Client: The target is the bacterial septum site-determining protein MinC: MENNEKLQSLIKIIKQKRSYNNIDNNICYAKSIIINYHIRSGQQIYAKYSDLIVVNNVSNGAELIADGNIHIYGYMRGKALSGANGDKNCQIFCSKLYAELISIAGEYLVKDEIDKQFIGQASRIFLKRNLITIKQLS

The starting nanobody, numbered sequentially along its chain, is: QWQLVESGGGLVQAGGSLRLSCTASGFTISSYPVGWYRQTAGNEREWVAFITARGFPLYADSVKGRFTISRDNAKNTVYLQMNSLKPEDTAVYYCATSSGYAGSGRSWGQGTPVTVSS

Here is the predicted structure of the unmutated complex.
Amino acid sequence: MENNEKLQSLIKIIKQKRSYNNIDNNICYAKSIIINYHIRSGQQIYAKYSDLIVVNNVSNGAELIADGNIHIYGYMRGKALSGANGDKNCQIFCSKLYAELISIAGEYLVKDEIDKQFIGQASRIFLKRNLITIKQLS
Amino acid sequence: QWQLVESGGGLVQAGGSLRLSCTASGFTISSYPVGWYRQTAGNEREWVAFITARGFPLYADSVKGRFTISRDNAKNTVYLQMNSLKPEDTAVYYCATSSGYAGSGRSWGQGTPVTVSS
């Protein structure tokens, strides 16, 4: 556990680097892109260097891509690809999981590979040892 | 029978280039995402690059800026252009898709070996 002095040093380094800890430093703040409308079939949204937050439904045939995390507060019926730049720590959260594809940092599952117990459930999706892992959110 | 066949591997000097091909037979690759993966003996298979059905590329940090994934749907093929190769890129390279044809996970081919000499 680091003391106040080391935390202040980390904050200073992050400020000098603007958006990233650069030297070794680890507190990173990314702007979130928030979309509050229904994302329809054929649409593709890419949140470059950012989390993507969708407050609405996502239709079959829609693609959500983010370098950061993806949150869908609604029906997720399309494709969601988080950690698109290779960040294995990214996650996907949705209120109702019906996705055609979920992907984190190049690892992915398609609909037929998603355990049926999670279909229609509020879900948290993350990598554990490079494997897509799904847990219910209550 | 649905198959993906990797080709284009070989021996190359550090700093050199190779282009790998992933060709589908028995199905149309254009409707599916395709990933490239690599593996060295005794280690887990490592993700390298991924291309969506619409052609959006994603790359692991270790290859970003050096590798380019692309698709040629008319030839039913996905390519991995590997530039500025390093000895650390030495591996057997595999392509895969799980969408719609395997039913139970990823279909792995034999792979195509790449050796990068210093």

Consultant: All structures and binding outcomes here come from computed predictions, not measurements.

Client: What happens when the nanobody takes Leu58 to Asn and Ser99 to Gly?

Consultant: Predicted affinity is lower. Leu58 in CDR2 rests against MinC's Ala84, while Ser99 in CDR3 has no stable contact. The variant cannot be placed reliably, so lost packing is only a possible cause.

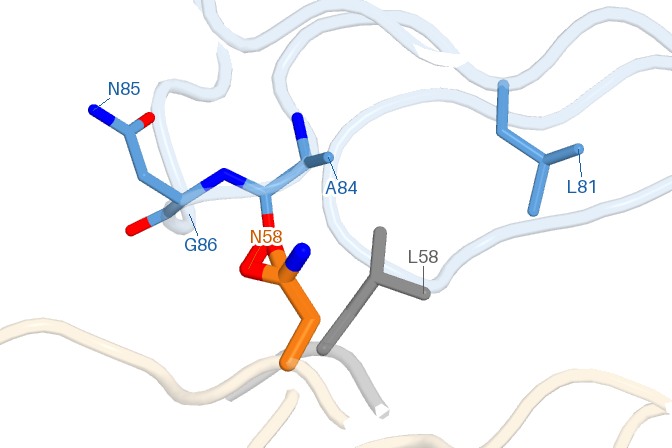
Leu58 to Asn (old side chain gray, new orange), with MinC's Leu81, Ala84 and Asn85 in blue. The close-ups each come from a single predicted structure, whose polar contacts are dashed; the text goes by what most predictions agree on, which may be fewer bonds.

Client: And Pro33 to Phe, Arg54 to Leu and Tyr101 to His?

Consultant: This is expected to be a stronger binder and becomes the baseline. In CDR1, Phe33 keeps proline's contact with MinC's Leu101 and adds Lys79 and Leu81. In CDR2, Leu54 gives up arginine's hydrogen bond to MinC's Gly42 but packs against Gly42, Gln44 and Glu63. Its backbone and nanobody Thr52 both gain hydrogen bonds to that glutamate. Position 101 stays unengaged, so broader packing at 33 and 54 plausibly helps.

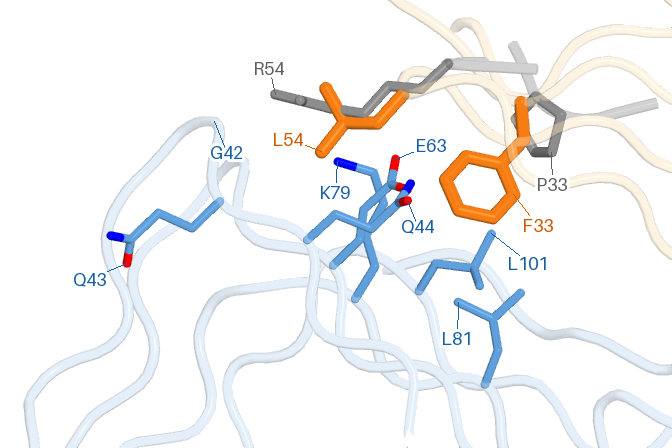
Arg54 to Leu and Pro33 to Phe, with MinC's Gly42, Glu63, Leu81 and Leu101.

Client: What about Phe50 to Asn, Leu54 to Lys and Arg106 to Ser?

Consultant: Predicted affinity is much lower, with no dependable pose. Phe50 normally meets MinC's Leu81 and Tyr108, and nanobody Arg106 hydrogen-bonds to that tyrosine. Replacing both along with Leu54 probably removes too much packing.

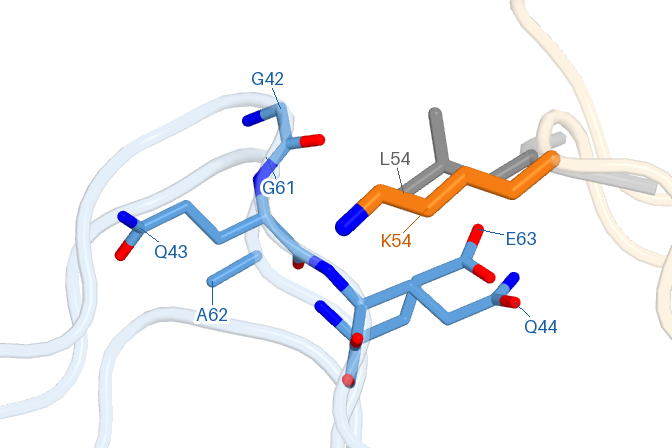
Leu54 to Lys, overlaid on the baseline pose beside MinC's Gly42, Gln44 and Glu63.

Client: Thr52 to Met alone?

Consultant: It is expected to be a weaker binder. Methionine reaches MinC's Ile65 and Leu81, but the target's Glu63 loses its hydrogen bonds to Thr52 and the Leu54 backbone. Extra packing apparently cannot replace them.

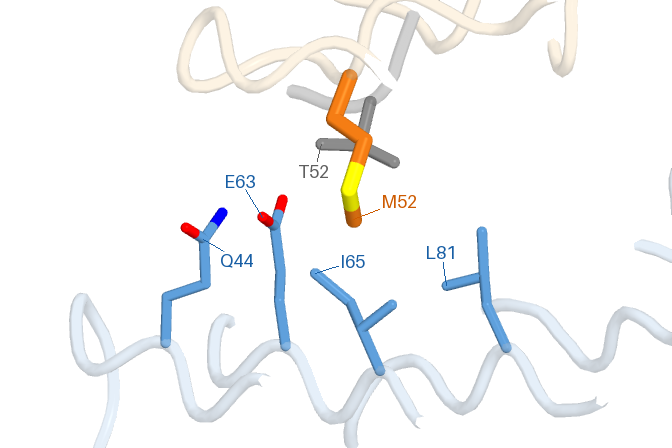
Thr52 to Met, with MinC's Glu63, Ile65 and Leu81.

Client: How about Ala53 to Ser, Thr97 to Ser and Arg106 to His?

Consultant: Predicted affinity is higher, and all three carry forward. Ser53 hydrogen-bonds to MinC's Glu63, as alanine's backbone does. In CDR3, Ser97 gains a backbone hydrogen bond to MinC's Tyr108, while His106 loses arginine's bond and only grazes that residue. No single mutation can take the credit.

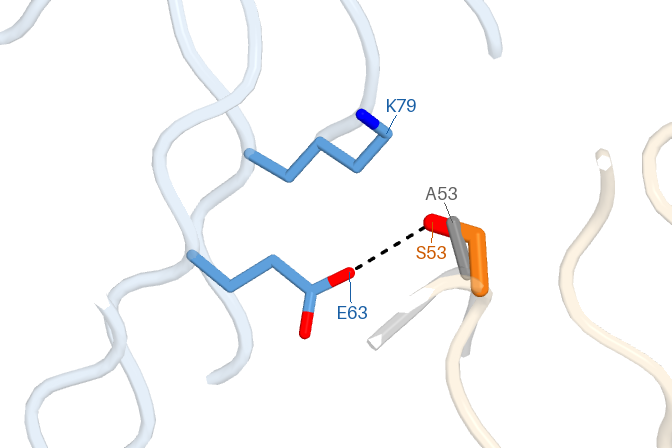
Ala53 to Ser, with MinC's Glu63 and Lys79.

Client: And Ser53 to Ile?

Consultant: Predicted affinity is essentially unchanged, so serine stays. Isoleucine bonds to MinC's Glu63 through its backbone, suggesting the hydroxyl is dispensable.

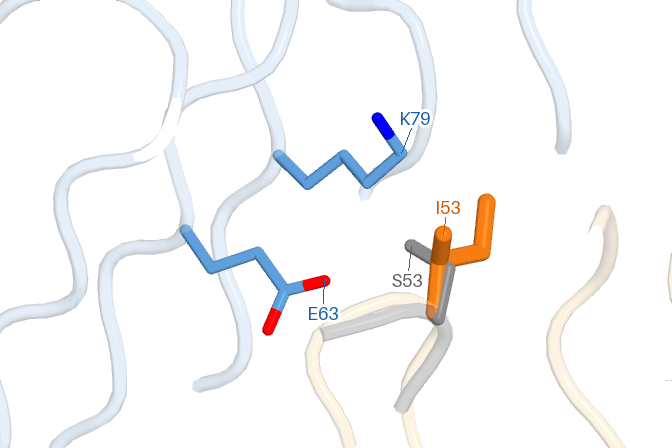
Ser53 to Ile, with MinC's Glu63 and Lys79.

Client: What do Phe50 to Tyr and Phe56 to Leu do?

Consultant: They leave predicted affinity about level, and the baseline stands. Tyr50 trades packing against MinC's Tyr108 for Leu81 and hydrogen-bonds to the target's Gly106 backbone. Leu56 covers MinC's Gln44, Tyr46 and Ile65 as phenylalanine does, so a ring may be optional there.

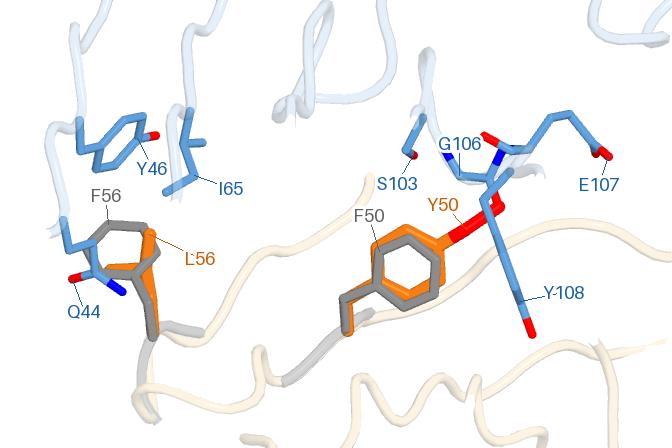
Phe50 to Tyr and Phe56 to Leu, with MinC's Tyr46, Ile65, Gly106 and Tyr108.

Client: Leu54 to Phe with Leu58 to Asn?

Consultant: That is expected to be a far weaker binder, with no trustworthy pose. The ring may crowd leucine's place by MinC's Gly42, Gln44 and Glu63, and asparagine may suit the target's Ala84 poorly.

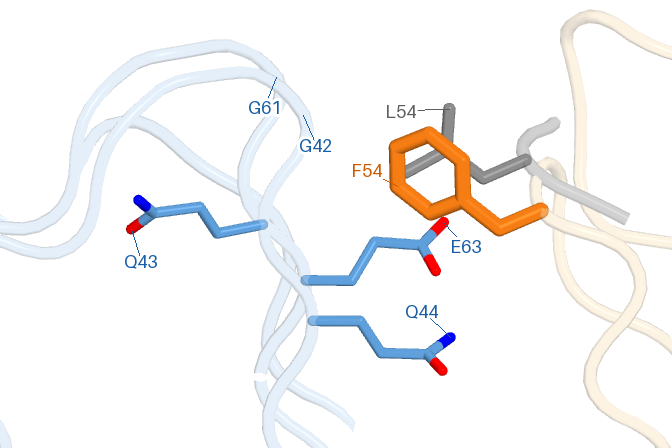
Leu54 to Phe, with MinC's Gly42, Gln44 and Glu63.

Client: What about Leu54 to Ser, Phe56 to Ser and Ser97 to Arg?

Consultant: Predicted affinity is sharply lower, and the new contacts are uncertain. Serines are probably too small to cover MinC's Gln44, Tyr46 and Ile65, while arginine could disturb the backbone bond to its Tyr108.

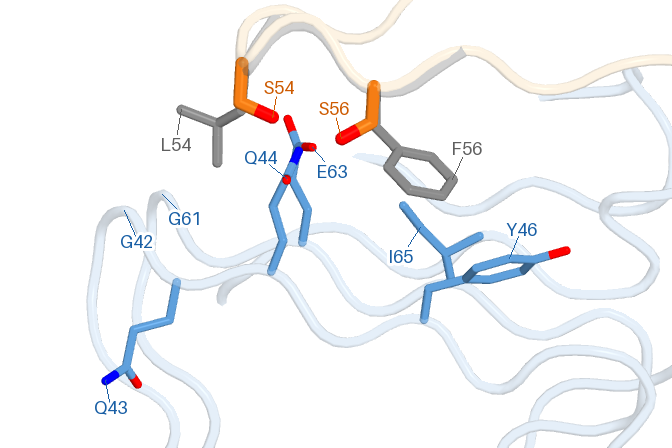
Leu54 to Ser and Phe56 to Ser, overlaid on the baseline pose by MinC's Gln44, Tyr46 and Ile65.

Client: And Phe50 to Pro, Ser98 to Leu and Gly103 to Ala?

Consultant: A much weaker binder is expected, and its placement is unresolved. Phe50 and Ser98 both lie against MinC's Tyr108 in the baseline, whereas Gly103 has no lasting contact. Proline removes an aromatic surface and may distort the backbone.

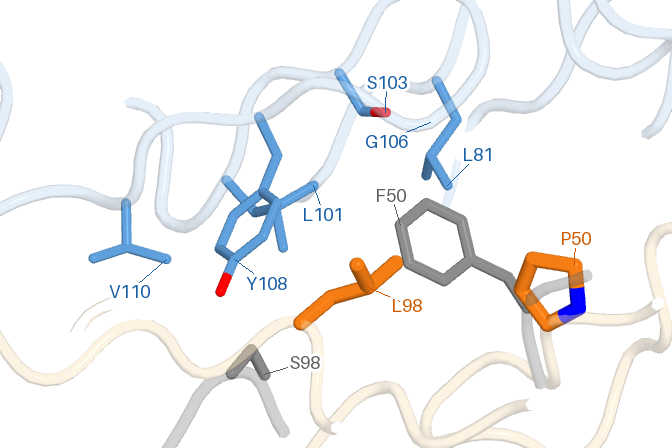
Ser98 to Leu and Phe50 to Pro, with MinC's Leu81, Gly106 and Tyr108.

Client: How does Pro57 to Ile fare?

Consultant: Predicted affinity is lower. Neither residue holds onto the target, yet framework Tyr37 loses its hydrogen bond to MinC's Gly106, and Ser98 leaves MinC's Tyr108. The effect looks indirect, perhaps through CDR2's shape.

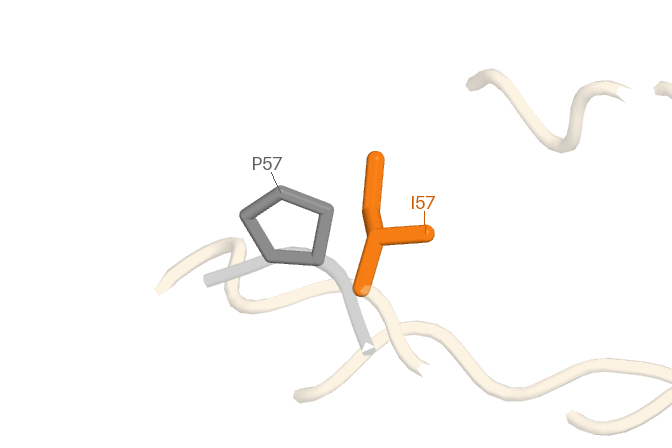
Pro57 to Ile, with no target residue close enough to draw.

Client: What about Thr52 to His, Phe56 to Val and His106 to Asn?

Consultant: Predicted affinity is far lower, and no reliable pose emerges. Histidine may break Thr52's hydrogen bond to MinC's Glu63, and valine offers less surface for the target's Tyr46 and Ile65. His106 has little contact to lose.

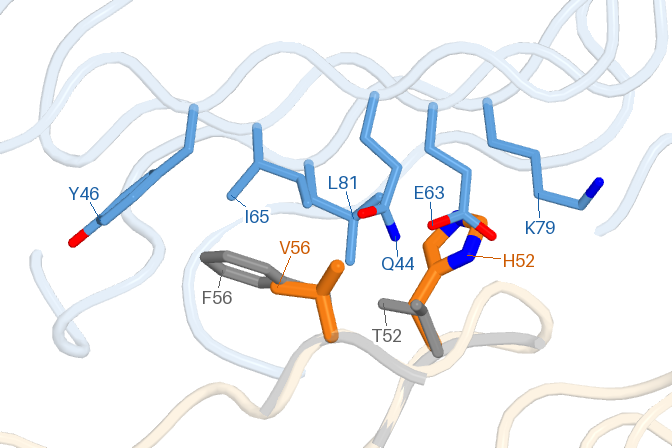
Thr52 to His and Phe56 to Val, overlaid on the baseline pose near MinC's Tyr46, Glu63 and Ile65.

Client: Leu58 to Thr and Ala102 to Tyr?

Consultant: This variant is expected to be a stronger binder, making it the baseline. Thr58 retains leucine's packing against MinC's Ala84. Ala102 skims the target's Val110 and Glu113, whereas Tyr102 has no consistent partner. These contacts don't explain the gain.

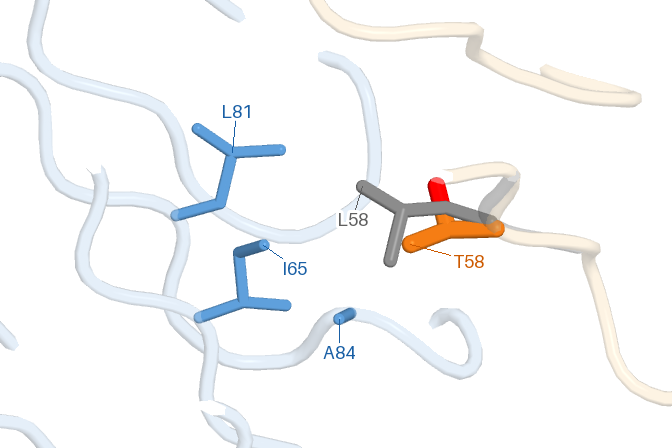
Leu58 to Thr, with MinC's Ile65, Leu81 and Ala84.

Client: And Thr52 to Arg?

Consultant: It is expected to be a much weaker binder, with its placement uncertain. Although arginine's charge complements MinC's Glu63, the long side chain probably cannot fit where threonine packs and hydrogen-bonds.

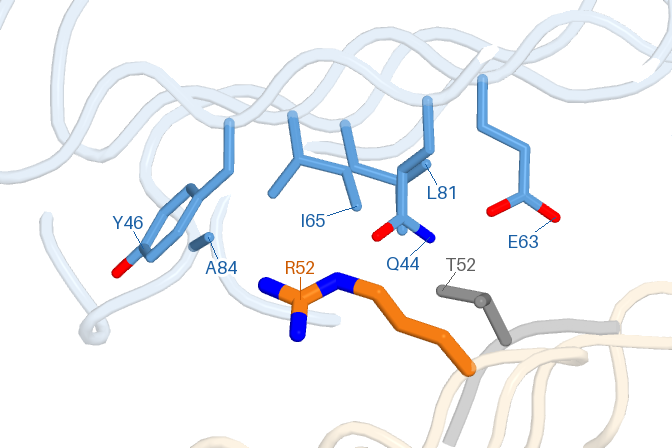
Thr52 to Arg, with MinC's Glu63, Ile65 and Leu81.

Client: What does Pro57 to Ile do on this baseline?

Consultant: Here predicted affinity is higher, and the mutation is kept. Ile57 still has no regular partner, but Thr58 gains a hydrogen bond to MinC's Ala84 backbone. Phe33 exchanges the target's Glu63 and Lys79 for Tyr108, while Phe50 moves from that tyrosine to MinC's Leu81. Removing proline may let neighboring Thr58 form a bond that the earlier leucine side chain cannot.

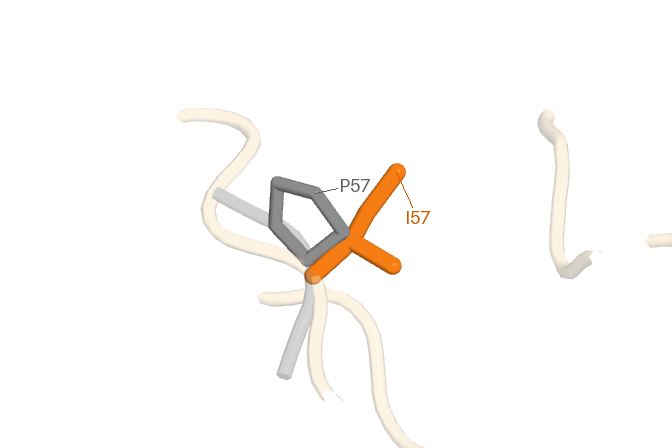
Pro57 to Ile, with no MinC residue near enough to show.

Client: How about Ser97 to Ile and Gly105 to Ile?

Consultant: Predicted affinity is substantially lower, without a credible pose. In the baseline, Ser97's backbone bonds to MinC's Tyr108, and Gly105 brushes the target's Glu113. Two bulky, branched side chains may bend CDR3 out of position.

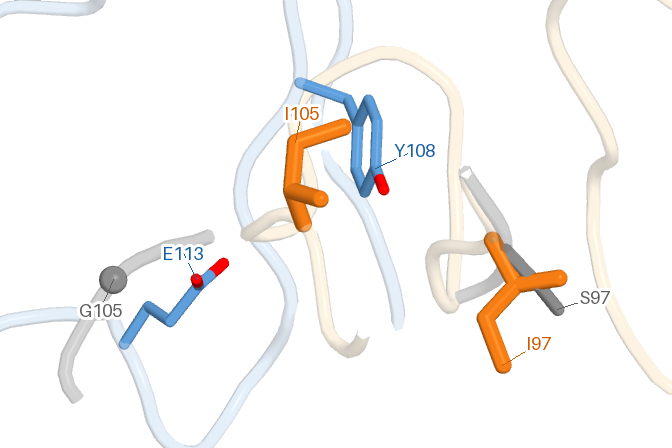
Ser97 to Ile and Gly105 to Ile, overlaid on the baseline pose beside MinC's Tyr108 and Glu113.

Client: Phe50 to Tyr with Gly100 to Ser?

Consultant: A stronger binder is expected, so both join the baseline. Tyr50 lies against MinC's Leu81 and Gly106 just as phenylalanine does. Ser100 adds only faint contact with the target's Val110 and Asp112, leaving the cause unclear.

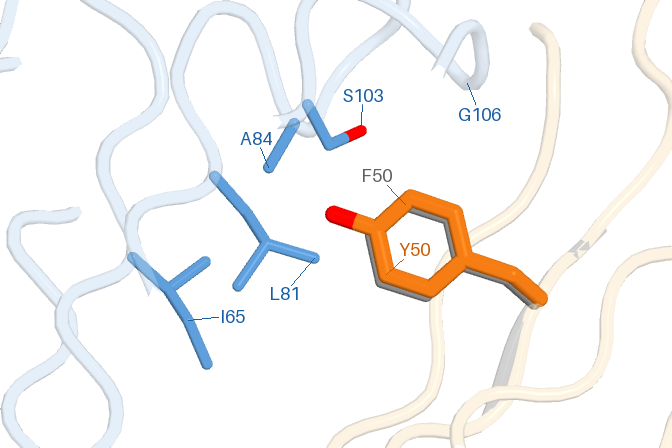
Phe50 to Tyr, with MinC's Leu81, Ser103 and Gly106.

Client: And Phe33 to Glu, Tyr59 to Leu and Gly103 to Arg?

Consultant: Predicted affinity is far lower, and the variant's contacts cannot be assigned. Phe33 covers MinC's Leu81, Leu101 and Tyr108, a largely hydrophobic patch likely to disfavor a charge. Nanobody Tyr59 and Gly103 have little or no contact, though their mutations could contribute.

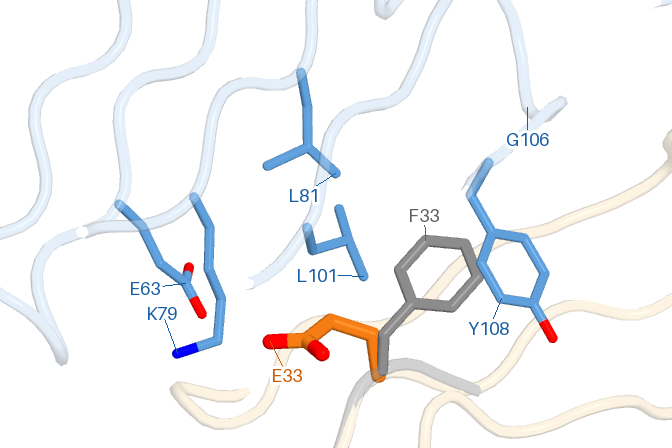
Phe33 to Glu, overlaid on the baseline pose by MinC's Leu81, Leu101 and Tyr108.

Client: Which design comes out best overall?

Consultant: The baseline completed by Phe50 to Tyr and Gly100 to Ser has a confidently modelled interface and much higher predicted affinity than the start. Its sequence is: QWQLVESGGGLVQAGGSLRLSCTASGFTISSYFVGWYRQTAGNEREWVAYITSLGFITYADSVKGRFTISRDNAKNTVYLQMNSLKPEDTAVYYCASSSSHYGSGHSWGQGTPVTVSS

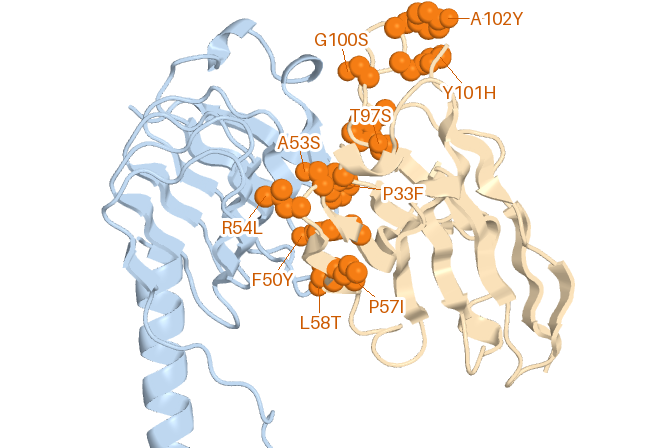
The final complex, with MinC pale blue, the nanobody pale orange and side chains that differ from the start as orange spheres.

Client: What does MinC want from a binder?

Consultant: The predictions favor aromatic rings at nanobody positions 33 and 50, around MinC's Leu81, with leucine at 54 and a sizeable hydrophobic residue at 56 against the target's Tyr46 and Ile65. They favor compact hydrogen-bonding residues alongside: Thr52 for MinC's Glu63, Thr58 for its Ala84 backbone, and Ser97, whose backbone meets its Tyr108. Framework Tyr37, Glu44 and Trp47 and CDR3's His106 add further contacts. Position 53 seems tolerant, while Ile57 depends on its context.

They disfavor longer side chains at 52 and, less certainly because the mutations come in groups, charge at 33, ring loss at 50, small residues at 56, asparagine at 58 and bulk at 97.